# Antibody Fv against the helical face of an archaeal core-binding domain

The binder covers a mostly helical surface of the target, rich in acidic and basic side chains with a few aromatic rings among them, and it also reaches a short loop containing a tryptophan and two glycines. The target is a core-binding (CB) domain-containing protein from Archaea, and the binder is an antibody Fv with a heavy and a light chain. Every structure and every binding outcome on this page was computed by a prediction model; none was measured in an assay. Residues are numbered sequentially along each chain shown, not by an antibody scheme.

Target sequence: MAEEERKPFVEKCEAILDEFYDYLVDEKSLSERTANSHYQVIHIFNEFLARQTDVGDYSEVTKGIANTYFKQWYRRKVWGGPNIDRISITLKKFFLFLKEKKGIHNKKVLEE

Starting binder: VH: EVQLVESGGGLVQPGGSLRLSCAASGYISRRALMNWVRQAPGKGLEWVGWIAVSDGEPTYAADFKRRFTFSLDTSKSTAYLQMNSLRAEDTAVYYCAKQIYFGPGLNSGMDVWGQGTLVTVSS VL: DIQMTQSPSSLSASVGDRVTITCSASQDVSYALNWYQQKPGKAPKVLIYFTKIESSGVPSRFSGSGSGTDFTLTISSLQPEDFATYYCQQSYGTPLTFGQGTKVEIK

Computed backbone of the complex, before any changes:
Amino acid sequence: MAEEERKPFVEKCEAILDEFYDYLVDEKSLSERTANSHYQVIHIFNEFLARQTDVGDYSEVTKGIANTYFKQWYRRKVWGGPNIDRISITLKKFFLFLKEKKGIHNKKVLEE
Amino acid sequence: EVQLVESGGGLVQPGGSLRLSCAASGYISRRALMNWVRQAPGKGLEWVGWIAVSDGEPTYAADFKRRFTFSLDTSKSTAYLQMNSLRAEDTAVYYCAKQIYFGPGLNSGMDVWGQGTLVTVSS
Amino acid sequence: DIQMTQSPSSLSASVGDRVTITCSASQDVSYALNWYQQKPGKAPKVLIYFTKIESSGVPSRFSGSGSGTDFTLTISSLQPEDFATYYCQQSYGTPLTFGQGTKVEIK
Repeated sequence: MAEEERKPFVEKCEAILDEFYDYLVDEKSLSERTANSHYQVIHIFNEFLARQTDVGDYSEVTKGIANTYFKQWYRRKVWGGPNIDRISITLKKFFLFLKEKKGIHNKKVLEE
Repeated sequence: EVQLVESGGGLVQPGGSLRLSCAASGYISRRALMNWVRQAPGKGLEWVGWIAVSDGEPTYAADFKRRFTFSLDTSKSTAYLQMNSLRAEDTAVYYCAKQIYFGPGLNSGMDVWGQGTLVTVSS
Repeated sequence: DIQMTQSPSSLSASVGDRVTITCSASQDVSYALNWYQQKPGKAPKVLIYFTKIESSGVPSRFSGSGSGTDFTLTISSLQPEDFATYYCQQSYGTPLTFGQGTKVEIK
């Protein structure tokens, strides 16, 4: 199954996500509560990428995937989680982190 | 790939002690909770408690607080369950299971489980 | 403590059947409800977390719904590999608690 083959992608992303949390707290001085909220959104985003897309690297994420398809899916699947408006803020912070700290460039997702 | 392997189960007399190990391979997030869940023969799942990987803070189900102790050895990527004063009703398969913590009331599912280790307490 | 009650305790079904399992919480658990599958002699496997999110590697025929106190796991077209015991579990508060399980058997 394609989902079985996507497990290594999800596990690889978990390490990157922990670095993102540390970046938010240690470098951006966000509270742990706020960093946890961003962490939760990106964890869910990674599950979405693994199940709903063929993405194998964050550089492959299109603006449509991140800003339209993910938000539509999130609205259906995530009840009681972070507000949809916060998702855009989180994704922008995450992709800036990827550029600044991991050398992973995705200019299209960062554009408004 | 993340894998968990429990060990240390076996046959023990009532009143005895055992220490179970949960050895992790692969990356374990610092935000993980390492859960212990048991299953008596023919019965359902019962949560024993967890230990937070980030700081080693344990949380126990009330029935186990006095007799069971969780600990971590991060250098060996291993969690431990020390069981004391064992009783016949403690006979079960004991699983460790990884769960990601997002804040109070905001845990993910237990997404990685070991295969379990059998503890038999018999007279 | 939050008690989780599953219904039914067991059911018999044929391949291709639509199967529905319910889970009731003794108090509001918001969306913090997970579903697990367990086959004989094996560890449980998470199917769904946060009520509706299918975990990686879980077939699309599994779906979850509900909120608050009443939750449902649905298997849209039962397959031979789906004969197992299913558990719900709340993560809203400690102690974490499981339903008693639902055994799905071959008719």

In the starting model, the heavy chain lay over the target's helices. Heavy Y27 packed on target E14, A15 and D18 and hydrogen-bonded to D18, heavy R30 formed a salt bridge with D22, and heavy R31 hydrogen-bonded to Y21 and N36. Heavy F102 sat on Y39, Q40 and H43. The light chain covered the other end: Y31 lay on the W79–G81 loop, K52 and E54 met K77, and I53 packed on I44 and V78. Each mutant below was compared with the parent, the best design up to that point.

1. The first mutant carried heavy R31W + heavy I100N. After these substitutions, the binder was predicted to hold on to the target far more loosely than the parent did. In the parent, R31 hydrogen-bonded to target Y21 and N36 and packed on Y21 and Y39, while I100 packed on Y39. The model placed neither new side chain reliably, so there were no new contacts to read. Tryptophan lacks arginine's charge and asparagine lacks isoleucine's greasy surface, either of which may have hurt; the pair cannot be separated. The parent was kept.

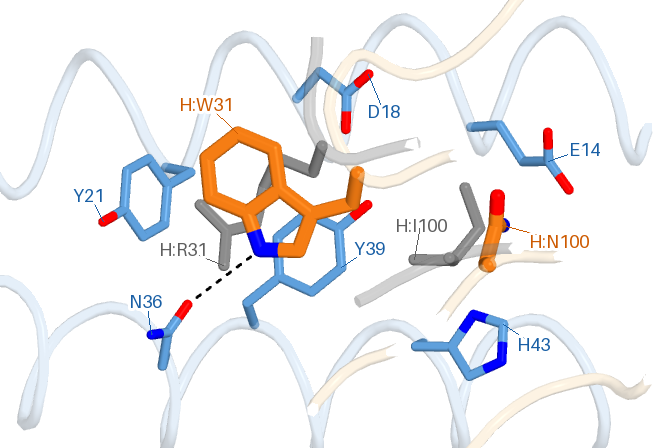
Heavy R31W + heavy I100N near target Y21, N36 and Y39, with the old side chains gray, the new ones orange and the target's residues blue. Only one of the repeated predictions is pictured each time, with dashes for its possible hydrogen bonds; the text counts only contacts that most of the models share.

2. The next substitution was heavy Y27L. On this prediction, Y27L would make binding much weaker. Y27 had packed on target E14, A15 and D18 and hydrogen-bonded to D18. No dependable placement emerged for the leucine. A likely reason is that leucine has no hydroxyl, so it cannot replace the hydrogen bond to the acidic D18. The parent stayed unchanged.

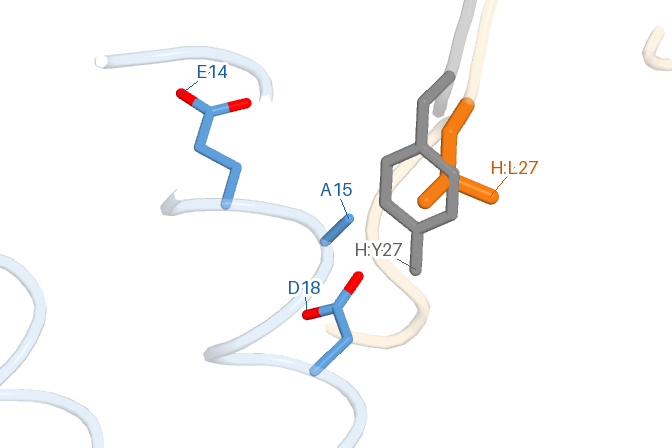
Heavy Y27L beside target E14, A15 and D18.

3. Heavy S108R changed a CDR-H3 residue that had no lasting contact with the target. Next to the parent, the S108R variant was predicted to bind the target far worse. The arginine's position could not be trusted, so the contacts do not explain the drop. Arginine is much larger than serine and charged, and may simply have been hard to accommodate. The substitution was dropped.

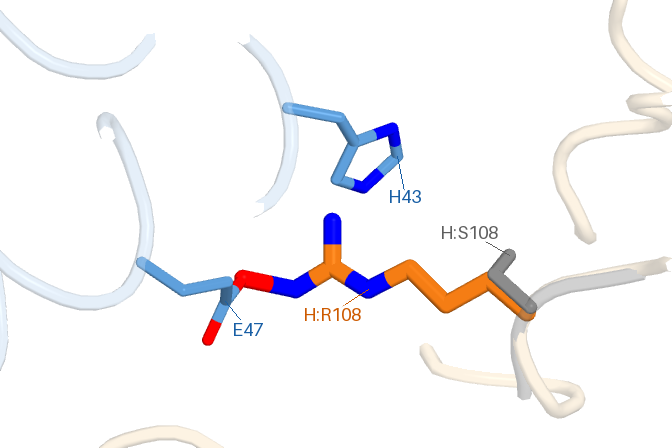
Heavy S108R, drawn with target H43 and E47.

4. Light K52W altered CDR-L2 where it meets target K77. The model suggested that K52W leaves affinity for the target lower than before. K52 had used its side chain to hydrogen-bond to the backbone of R76, its own backbone to hydrogen-bond to K77, and had packed on K77. W52 packed on K77 and W79 but made neither hydrogen bond. Hydrogen bonds from heavy S29 to Y39, heavy R31 to Y21 and light Y31 to Q40 also disappeared. The extra aromatic surface probably did not repay the lost polar contacts. K52 stayed.

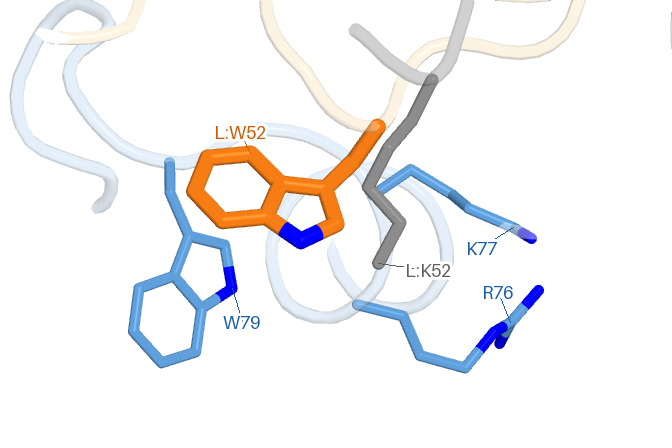
Light K52W at target R76, K77 and W79.

5. Heavy G103I put a branched, greasy side chain in CDR-H3. After G103I, the binder was predicted to hold on to the target more loosely than the parent did. Position 103 only grazed target N36, before and after. Elsewhere, light E54 gained a salt bridge with R51, but heavy R31 lost its hydrogen bond to and packing on Y21, and light Y31 lost its hydrogen bond to Q40. Isoleucine has nothing polar to offer N36, and its bulk may have disturbed the neighboring contacts. G103 was retained.

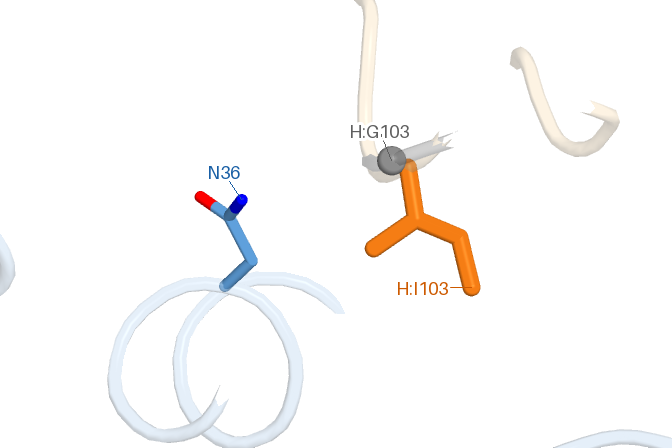
Heavy G103I beside target N36.

6. Heavy L106S replaced a greasy CDR-H3 side chain with a small polar one. On this prediction, L106S would make binding stronger. Both residues touched target Q40 only lightly, though light F50 newly packed on Q40. Serine probably suits the polar surroundings of Q40 better than leucine does, but the contacts account for only part of the gain. L106S was carried into the new parent.

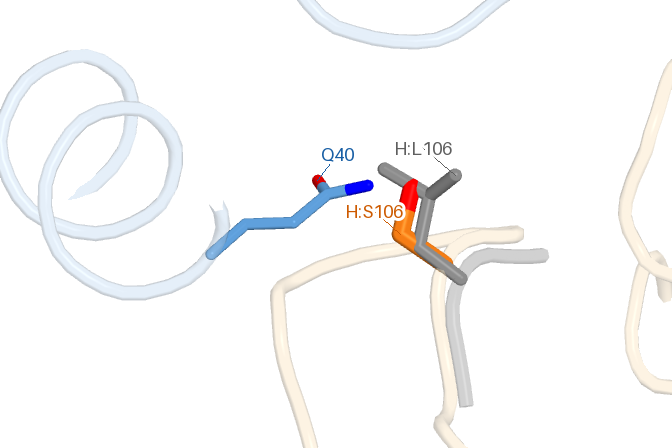
Heavy L106S near target Q40.

7. Light Y31D exchanged a CDR-L1 aromatic for an acid. Next to the parent, the Y31D variant was predicted to bind the target about equally well. Y31 had hydrogen-bonded to target Q40 and packed on W79, G80 and G81. D31 still packed on W79 and G80, and its side chain hydrogen-bonded to the backbone of G80. Heavy S106 gained a hydrogen bond to Q40, while light F50 lost its packing on I44. The new polar contacts may have offset the lost ring. The parent did not change.

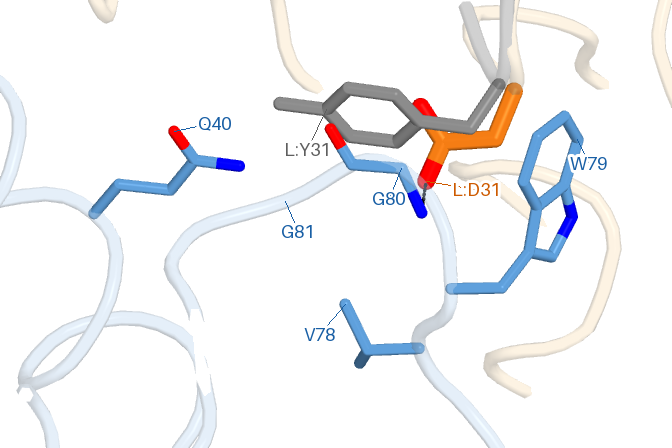
Light Y31D at target Q40, V78, W79, G80 and G81.

8. Light K52G + light S55Y changed two CDR-L2 residues together. The model suggested that the pair leaves affinity for the target higher than before. G52 barely reached K77 and W79, giving up the lysine's hydrogen bond to the backbone of R76 and its packing on K77. Y55 packed on E47, while its backbone kept the hydrogen bond to R51. Light E54 added a salt bridge with R51, and heavy D111 no longer sat near the like-charged E14. Tyrosine's larger surface may have compensated for the missing lysine, but neither substitution was tested alone. Both entered the new parent.

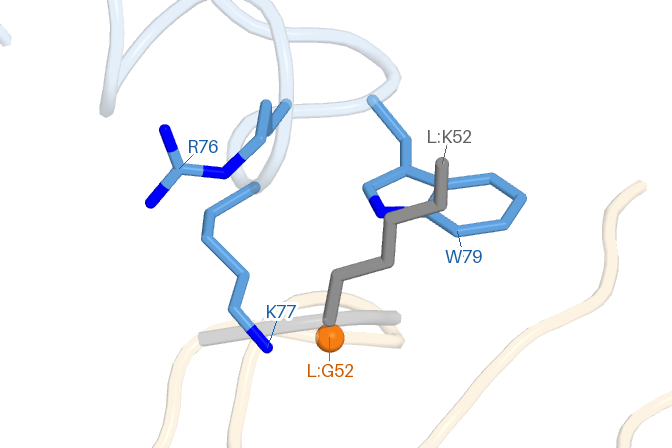
Light K52G near target R76, K77 and W79.

9. The next mutant combined heavy Y101M + light Y31N. After these substitutions, the binder was predicted to hold on to the target about as tightly as the parent did. Position 101 had no stable target contact either way. Y31 had packed on W79 and G80; N31 packed on W79 alone, and its side chain hydrogen-bonded to the W79 backbone. Asparagine plausibly traded ring contact for a polar one. Neither substitution was adopted.

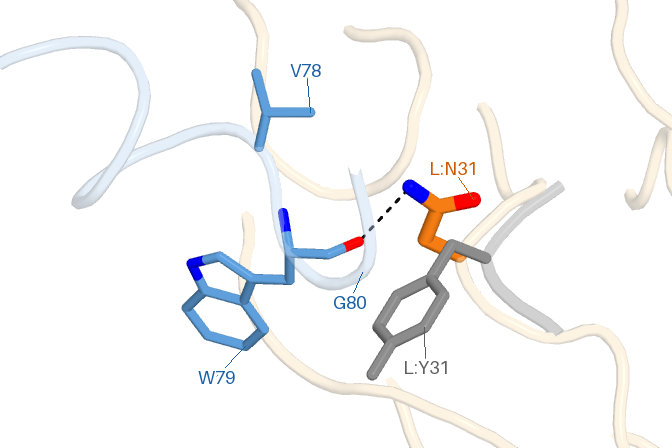
Light Y31N at target V78, W79 and G80.

10. Light E54Y removed an acid from CDR-L2. On this prediction, E54Y would make binding weaker. E54 had packed on target R51 and formed salt bridges with R51 and K77; Y54 only packed on R51. Light I53 also lost its packing on W73, and heavy D111 again came close to the like-charged E14. The simplest explanation is that neutral tyrosine cannot pair with two basic residues. E54 remained.

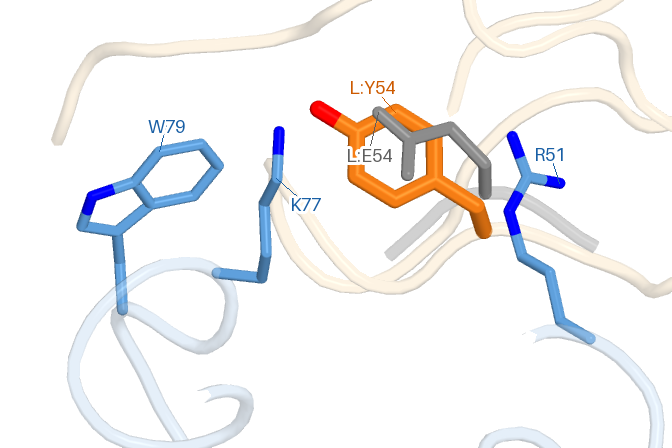
Light E54Y beside target R51, K77 and W79.

11. Heavy F102A + heavy G103R + light Y55R altered both chains. Next to the parent, this variant was predicted to bind the target far worse. F102 had packed on Y39, Q40 and H43, whereas A102 had no lasting contact. R103 packed on N36, and R55 formed a salt bridge with E47 while keeping the backbone hydrogen bond to R51. Losing the large aromatic ring may well have outweighed those gains, though the three effects cannot be separated. All three were discarded.

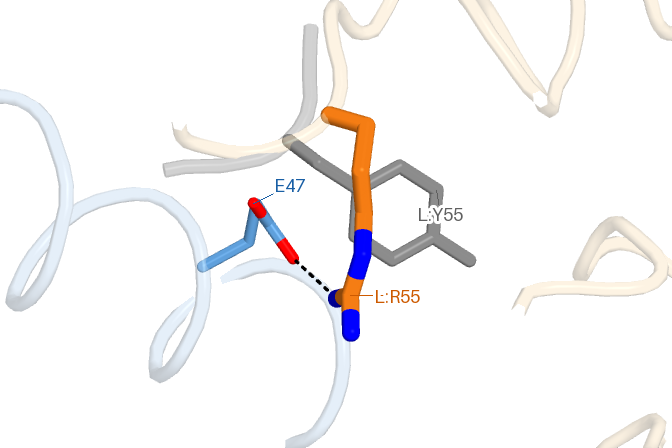
Light Y55R at target E47.

12. Light Y55K tested a different basic residue at position 55. The model suggested that Y55K leaves affinity for the target about where it was. K55 still packed on target E47, added a salt bridge with it, and kept the backbone hydrogen bond to R51. Lysine's charge probably made up for the missing ring. Y55 stayed in the parent.

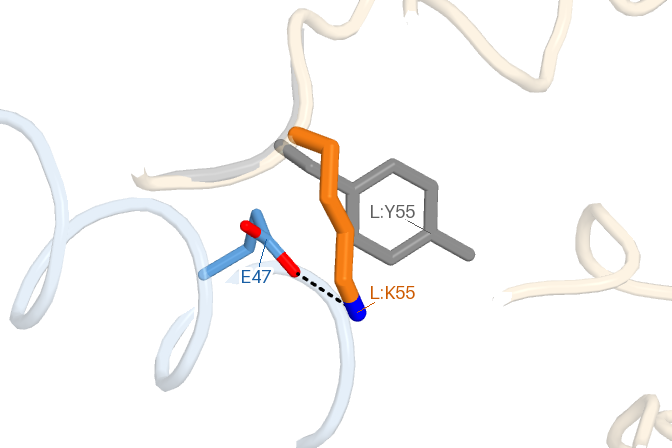
Light Y55K at target E47.

13. Heavy F102P + heavy S106D changed two CDR-H3 positions. After these substitutions, the binder was predicted to hold on to the target far more loosely than the parent did. F102 had packed on target Y39, Q40 and H43, and S106 had hydrogen-bonded to Q40. Neither replacement could be located with confidence. Proline offers much less surface than phenylalanine, a plausible cause, but S106D may have contributed. The parent was left as it was.

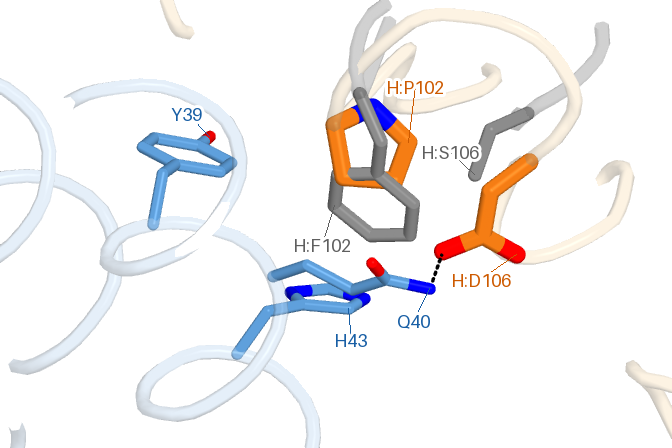
Heavy F102P + heavy S106D near target Y39, Q40 and H43.

14. Heavy S106E + light T51L + light Y55D came next. On this prediction, the combination would make binding weaker. E106 lost the serine's hydrogen bond to target Q40 and only brushed against it. L51 packed on V78 and G81, and its backbone hydrogen-bonded to that of W79. D55 kept the backbone hydrogen bond to R51 but placed a negative charge near the acidic E47. That repulsion is a likely contributor, though not one isolated here. None was adopted.

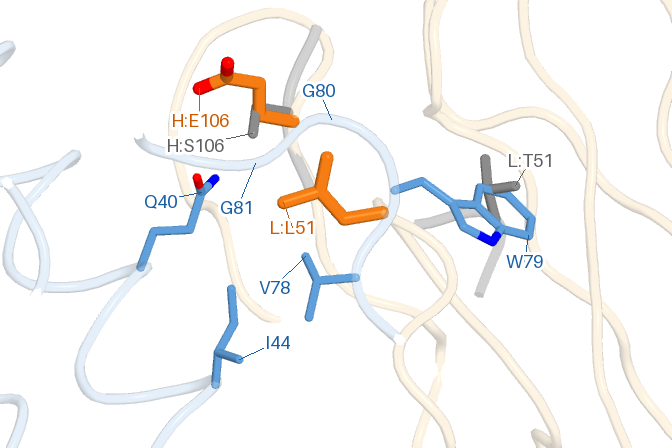
Heavy S106E + light T51L, with target Q40, V78, W79 and G81 among the residues drawn and the old binder laid onto the new pose.

15. Light Y31D returned, now in a parent carrying light G52 and Y55. Next to that parent, the Y31D variant was predicted to bind the target better. D31 kept the packing on W79 and G80, and its side chain added a hydrogen bond to the G80 backbone. In this parent, Y31 had no hydrogen bond to Q40 to give up, which may be why the same substitution fared differently from before. Y31D joined the new parent.

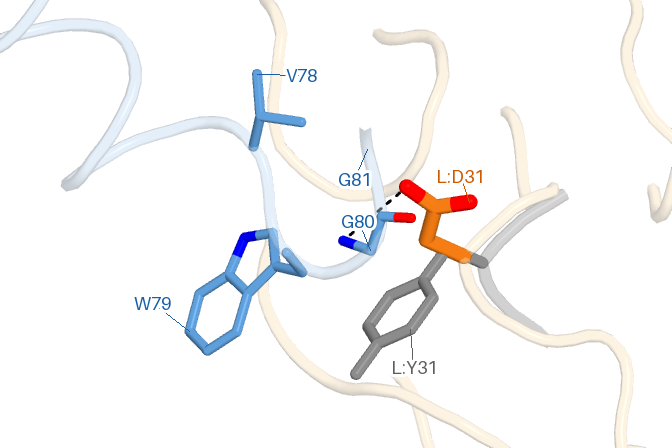
Light Y31D in the later parent, at target V78, W79, G80 and G81.

16. Heavy F102W + light D31E + light G52L followed. The model suggested that this trio leaves affinity for the target far lower than before. F102 had packed on Y39, Q40 and H43, D31 had held the G80 backbone, and G52 had barely met K77 and W79. None of the new side chains had a reliable position. All three are larger than the residues they replaced, so crowding is possible, but the cause stays unresolved. The parent was kept.

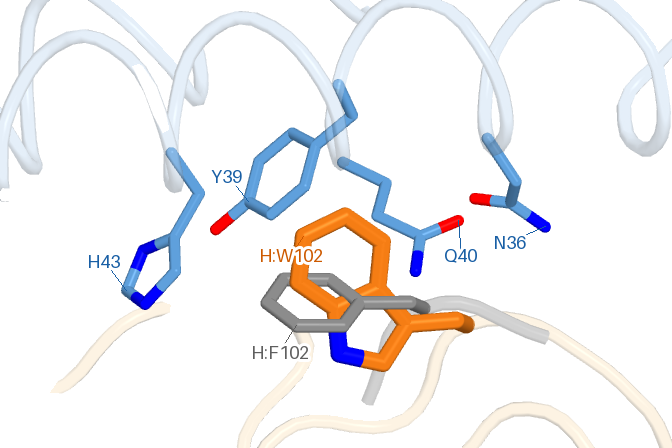
Heavy F102W near target N36, Y39, Q40 and H43.

17. Heavy A52L + heavy N107T + light G52K restored the starting lysine in CDR-L2. After these substitutions, the binder was predicted to hold on to the target more tightly than the parent did. Heavy positions 52 and 107 had no lasting target contact before or after. K52 packed on K77, and its backbone hydrogen-bonded to K77; light S67 also packed on W79. The regained lysine contacts may have helped, but the heavy-chain substitutions were not tested apart. All three were carried forward.

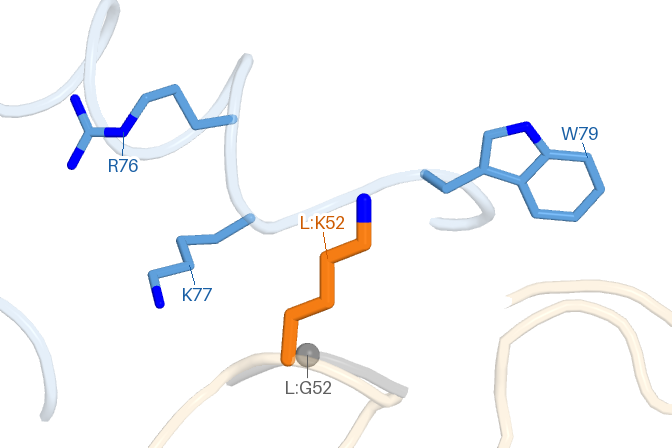
Light G52K at target R76, K77 and W79.

This last mutant was the best design overall, predicted to bind far better than the starting one. It differed from the start by heavy A52L, L106S and N107T and light Y31D and S55Y.

Final binder: VH: EVQLVESGGGLVQPGGSLRLSCAASGYISRRALMNWVRQAPGKGLEWVGWILVSDGEPTYAADFKRRFTFSLDTSKSTAYLQMNSLRAEDTAVYYCAKQIYFGPGSTSGMDVWGQGTLVTVSS VL: DIQMTQSPSSLSASVGDRVTITCSASQDVSDALNWYQQKPGKAPKVLIYFTKIEYSGVPSRFSGSGSGTDFTLTISSLQPEDFATYYCQQSYGTPLTFGQGTKVEIK

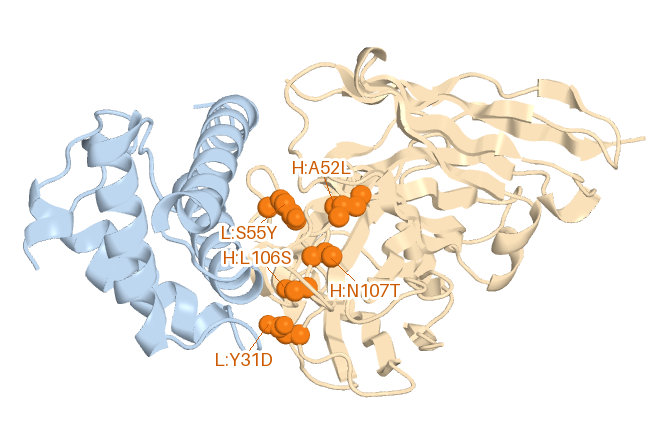
The whole final complex, with the target pale blue, the binder pale orange and the side chains that differ from the start shown as orange spheres.

**What this target wants from a binder**

The predictions favor a heavy chain that combines aromatic, basic and small polar residues. Y27 should keep both its ring and its hydroxyl over target E14, A15 and D18. R30 and R31 suit D22, Y21 and N36, although R31 was changed only alongside I100. A phenylalanine at 102 is the safest choice against Y39, Q40 and H43: alanine, proline and tryptophan all appeared in much weaker mutants, but always with other substitutions. Serine at 106 suits Q40 better than leucine, while acids there appeared only in losing combinations. Bulk is best avoided at G103 and S108.

On the light chain, E54 should stay acidic to pair with R51 and K77. Position 55 accepts tyrosine or lysine against E47; an acid there is a poor bet because of the like charge. Position 31 needs a side chain that can reach the W79–G80 loop, and aspartate's benefit depended on the rest of the design. Lysine at 52 is preferred over tryptophan beside K77, while glycine was tolerated together with S55Y. In short, the predictions favor matching charges, keeping the central aromatic contacts, and not adding size where the parent has little room.